The target was a MOSC domain-containing protein from Chloroflexota.

Target sequence: MPEGTVVLIYISPARGEPTVGVDQVHVIPGKGIQGDRYFSEQGKDGEGYRPDRQLTLIESEAIDAIRQEDSIPIFPADTRRNIITRGIRLNDLVGCDFFIGKIRVHGIRLCEPCNYLASRTHPQIITSMADRGGLRAEILSDGTISINDIITIAD

Starting binder sequence: GKREEWYKKLDEQDKKARKYQRRFVKVLRKFMKKFPDLPADGKKFLNYKIKMPDGKELTISEIIDIQMPEMDAADFTDEDFERKEKIVKVLEKL

All structures and outcomes here were computed with a structural model and, though plausible, have not been checked by experiment.

The first candidate carried D72S. In a binder loop, D72 formed salt bridges with target R109 and R136 but also lay close to the acidic D52 and E112. The predicted gain was large, and this candidate became the parent. The serine hydrogen-bonded to target D52, and the pose shifted, bringing binder R3 against target Y49 and binder W6 against target D52 and I108. Relief of charge repulsion probably outweighed the lost salt bridges.

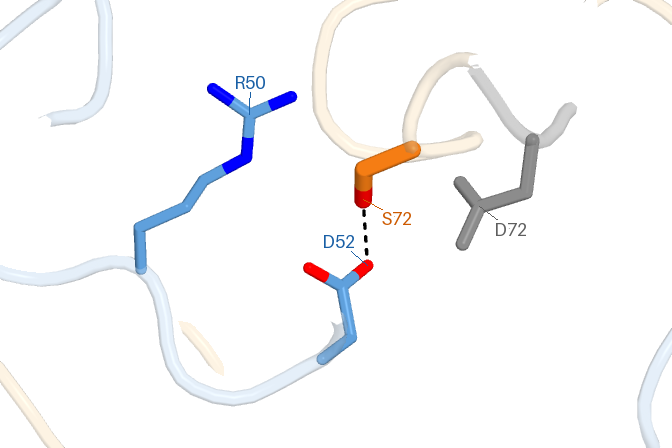
D72S near target R50 and D52, with the old binder laid onto the new pose, the old side chain gray, the new one orange and target residues blue. In every panel, a dashed line is a polar contact in that particular model; a bond that most other predictions lack is treated as absent in the text.

Q21M/V25G changed helix 1, where Q21 grazed target E112 and P113 and V25 rested on target T127. This candidate was predicted to bind much more weakly and was dropped. In a shifted pose, the methionine reached target P113 and I126, while the glycine hardly met T127. Glycine removes packing surface and tends to destabilize helices, making it the likelier culprit, though the pair was not separated.

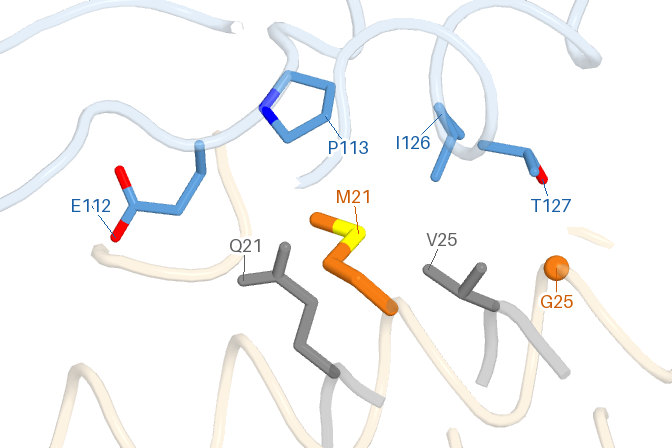
Q21M/V25G with target E112, P113, I126 and T127.

Next came L28V/L38N. L28 in helix 1 lay against target I126, and L38 in helix 2 against target P123 and Q124. Predicted binding was essentially unchanged, so the parent stayed. The valine touched both I126 and T127, whereas the asparagine made no lasting contact, suggesting some tolerance at this patch.

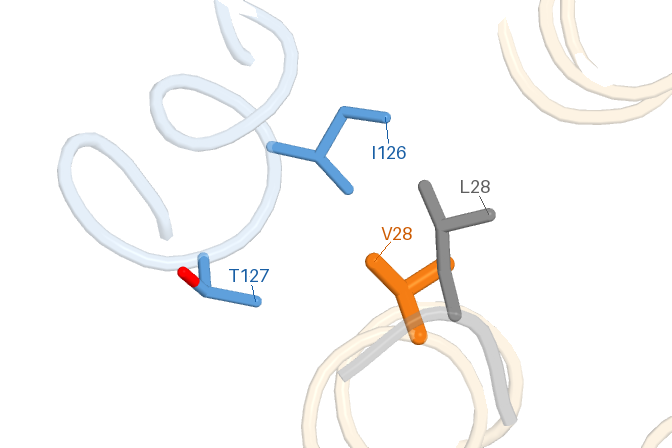
L28V beside target I126 and T127.

K2E reversed a charge at the start of helix 1, where the lysine only brushed target G46 and Y49. Neither a gain nor a loss was predicted, and the substitution was not kept. The glutamate lay against Y49 and hydrogen-bonded to its backbone, but such a bond may do little more than replace one to water.

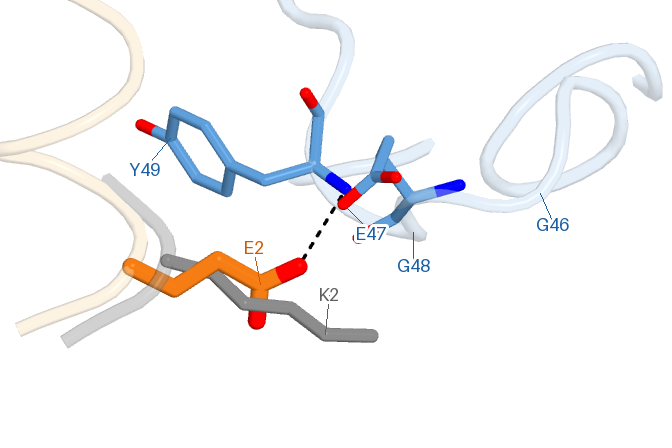
K2E alongside target G46, E47, G48 and Y49.

R18I/D65Y replaced a helix 1 arginine that skimmed target L110 and a helix 4 aspartate hydrogen-bonded to target N115. The result was a predicted loss, leaving the parent in place. The isoleucine had no stable partner and the tyrosine scarcely reached N115, although binder R22 gained a salt bridge to target D131. A bulky ring may fit poorly beside N115, but either substitution could have been responsible.

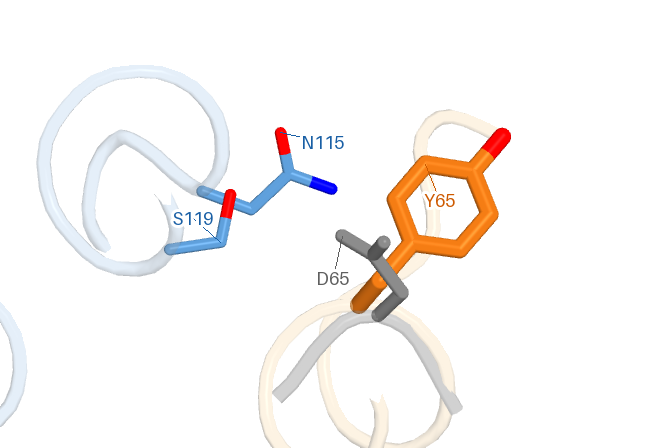
D65Y near target N115 and S119.

In Q21H/G42V, both original residues made only glancing contacts, Q21 with target E112 and P113, and G42 in helix 3 with target T121 and P123. The candidate was predicted to bind about as tightly as the parent, which was retained. The histidine settled on P113 and the valine on P123, while binder L46 lost target T121. These small changes in packing may have cancelled out.

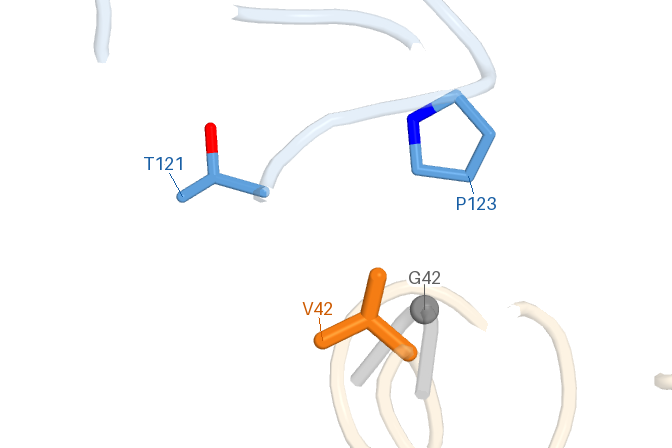
G42V with target T121 and P123.

M68P altered a loop residue whose side chain lay against target P113 and I126 and whose backbone hydrogen-bonded to target N115. Binding was predicted to weaken, and the candidate was set aside. The proline held no steady contact, and binder D65 also lost its hydrogen bond to N115, though binder I64 now touched that residue. Proline lacks both methionine's reach and an amide hydrogen, and it restricts the backbone, any of which could explain the loss.

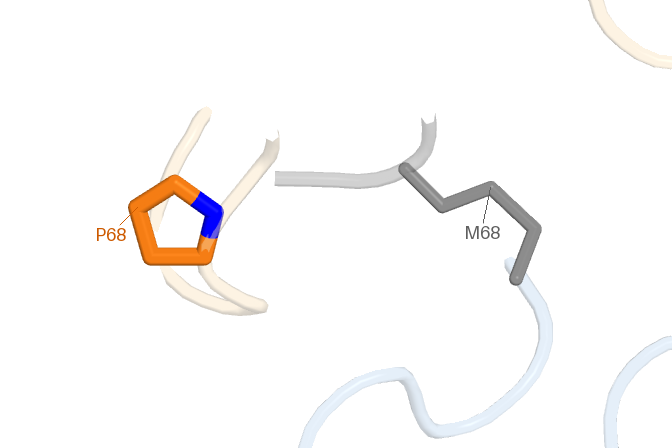
M68P, with the old binder laid onto the new pose and no target residue near enough to draw.

R18Q/I64L involved the arginine that skimmed target L110 and a helix 4 isoleucine nestled against target A118, S119 and I126. This pair was predicted to bind more weakly and was not carried forward. The pose moved, the glutamine only grazed target R109, and the leucine lost steady contact with the target. The patch may prefer isoleucine's shape, but R18 had now been replaced in two candidates with predicted losses, so it may have mattered more than its contacts suggested.

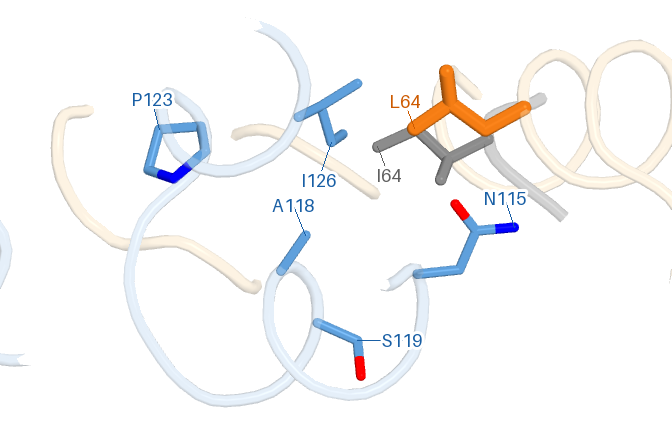
I64L with target N115, A118, S119, P123 and I126.

P39Y/A73P removed a proline from helix 2, where it lightly touched target Q124, and put one at a loop position with no regular target contact. A predicted gain made this the new parent. Binder P73 leaned on target R109, while Y39 just brushed target H122. Elsewhere, binder V25 reached target A130 and binder R29 hydrogen-bonded to the backbone of target T127, though some packing around target P123 and Q124 was lost. The new proline may have stiffened its loop in a useful shape, but its share could not be isolated.

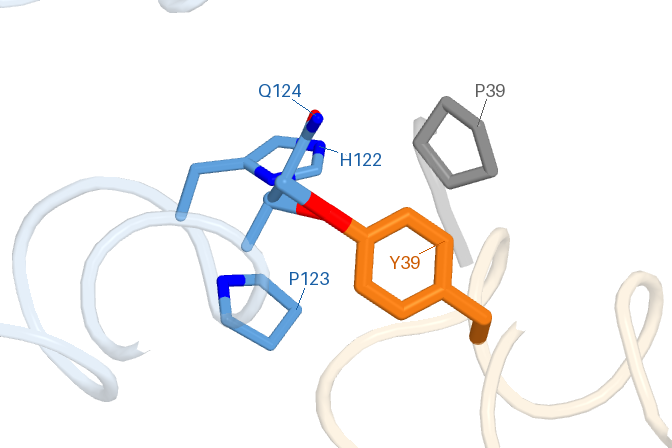
P39Y near target H122, P123 and Q124, with the old binder laid onto the new pose.

F35N/Y39L then replaced that tyrosine at the edge of target H122, along with a loop phenylalanine that had no stable target contact. The candidate was predicted to bind more tightly and took over as parent. Binder L39 rested against H122 and hydrogen-bonded to it through its own backbone, while N35 still had no target partner. Binder Q21 also gained a hydrogen bond to target E112. Leucine plausibly fitted beside the histidine better than the larger tyrosine had, although F35N could have contributed indirectly.

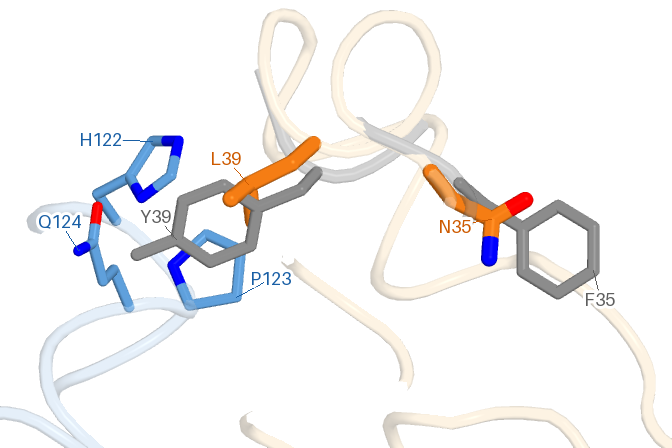
F35N/Y39L with target H122, P123 and Q124.

D65N neutralized the helix 4 aspartate, which in this parent lay against target N115. The prediction hardly moved, and the aspartate was kept. Asparagine preserved the contact, suggesting that a small polar side chain sufficed here with or without a charge.

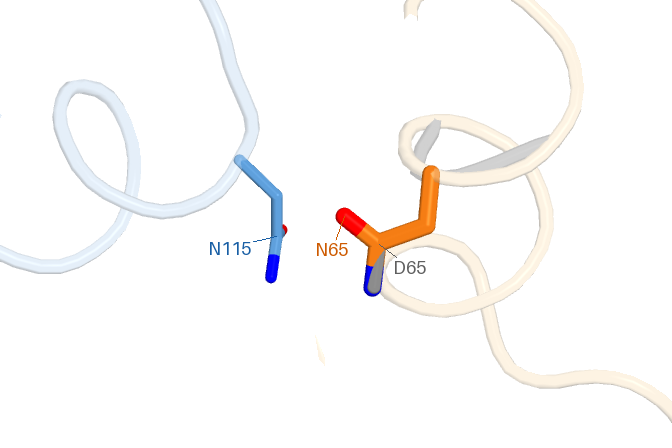
D65N beside target N115.

W6L/R29L changed two distant sites on helix 1. W6 spread across target Y49, P51, D52 and I108, and R29 rested on target T127. A large loss was predicted, and the parent stood. Binder L29 still met T127, but L6 retained only Y49 and P51. Nearby, binder R3 lost its packing against target Y49, and binder Y7 slipped off target H106. The broad tryptophan ring probably organized this end of the interface, though a cost from R29L could not be excluded.

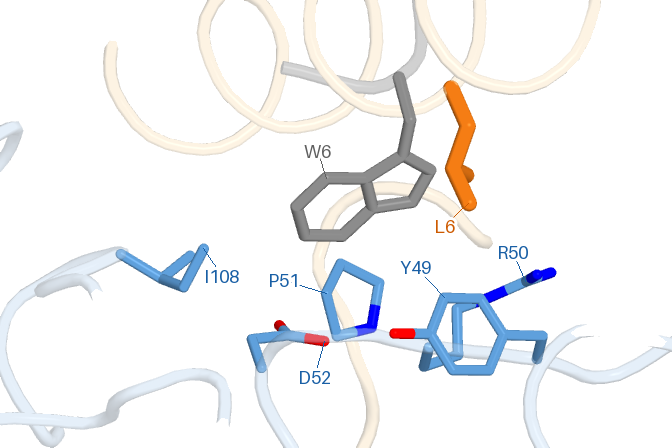
W6L with target Y49, R50, P51, D52 and I108.

Y7F/L10H lay on the same helix. Y7 sat against target H106 and I108 and hydrogen-bonded to E138, while L10 made marginal contact with target I108 and R109. Predicted binding stayed level, and neither substitution was adopted. The phenylalanine kept the packing and added target P51 but lost the hydrogen bond; the histidine pressed against I108 and R109 and hydrogen-bonded to the latter. One polar contact may simply have replaced another.

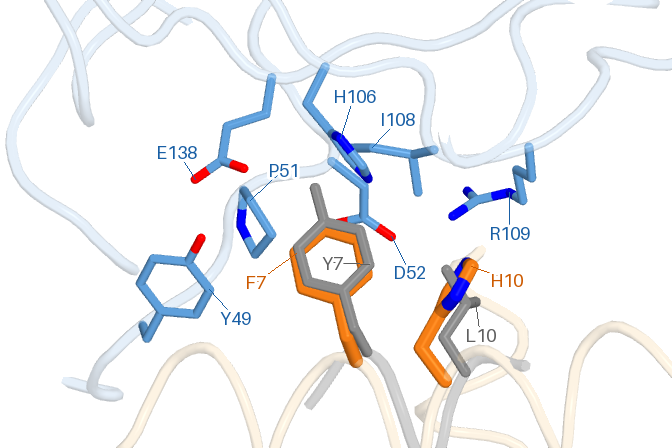
Y7F/L10H among target Y49, P51, D52, H106, I108, R109 and E138.

E70W put a large aromatic residue in place of a loop glutamate that touched target C114. It made no appreciable difference to predicted binding and was left out. The tryptophan merely skimmed target R53, so this position seemed to contribute little with either side chain.

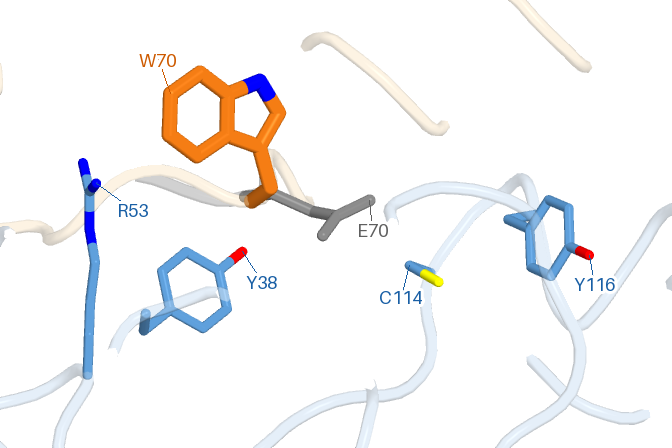
E70W with target Y38, R53, C114 and Y116.

Q21K placed a positive charge where the helix 1 glutamine touched and hydrogen-bonded to target E112. The candidate was predicted to bind much like the parent and did not replace it. The lysine formed salt bridges with target E112 and D131, whose benefit may have been offset by the cost of desolvating and ordering a flexible, charged side chain.

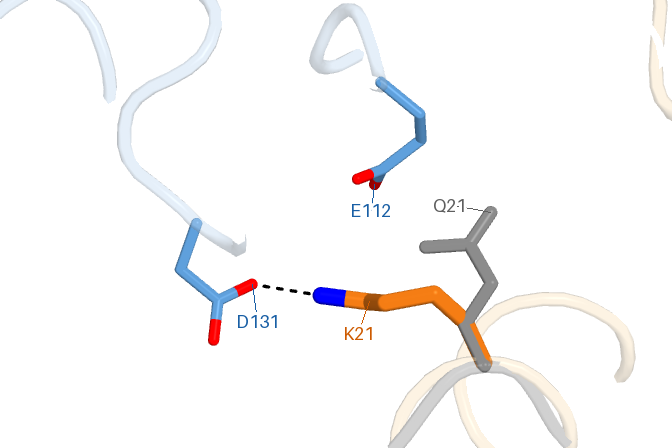
Q21K with target E112 and D131.

The best design overall was therefore the F35N/Y39L candidate, which differed from the start by F35N/P39L/D72S/A73P. It was predicted to bind far more tightly than the starting binder, with a confidently modelled interface.

Final binder sequence: GKREEWYKKLDEQDKKARKYQRRFVKVLRKFMKKNPDLLADGKKFLNYKIKMPDGKELTISEIIDIQMPEMSPADFTDEDFERKEKIVKVLEKL

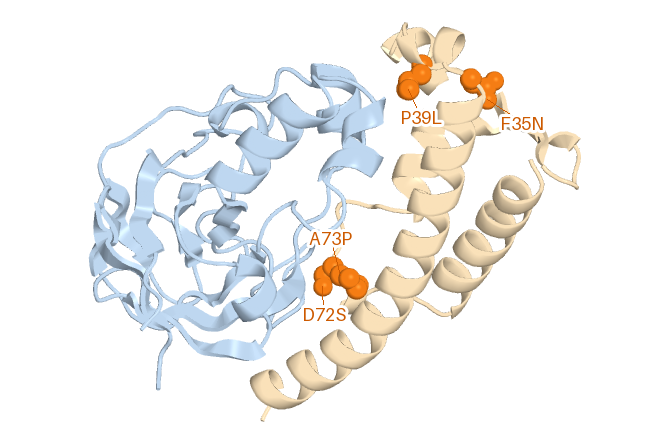
The whole final complex, with the target pale blue, the binder pale orange and the side chains that differ from the start as orange spheres.

Taken together, the predictions favored aromatic residues early in binder helix 1: tryptophan at 6 across target Y49, P51, D52 and I108, and a ring at 7 against target H106 and I108, with binder R3 paired to target E138 nearby. The target surface from H122 to A130 was best served by hydrophobic side chains, supplied by binder V25, L28, M32, L39, F45, L46, I64 and M68. Beside target N115, a small polar residue suited binder position 65. In the following binder loop, the predictions favored a small, neutral hydrogen-bonding residue at 72 facing target D52, the clearest single gain, and the best design had proline at 73 against target R109.

The predictions argued against aspartate at binder position 72 and proline at 68. Less certainly, because the substitutions came in pairs, they also disfavored shrinking binder W6 or V25, reshaping I64, adding bulk at 65 and replacing R18. Extra contacts from binder positions 2, 10, 21 and 42 came with no predicted gain, even when they included new hydrogen bonds or salt bridges.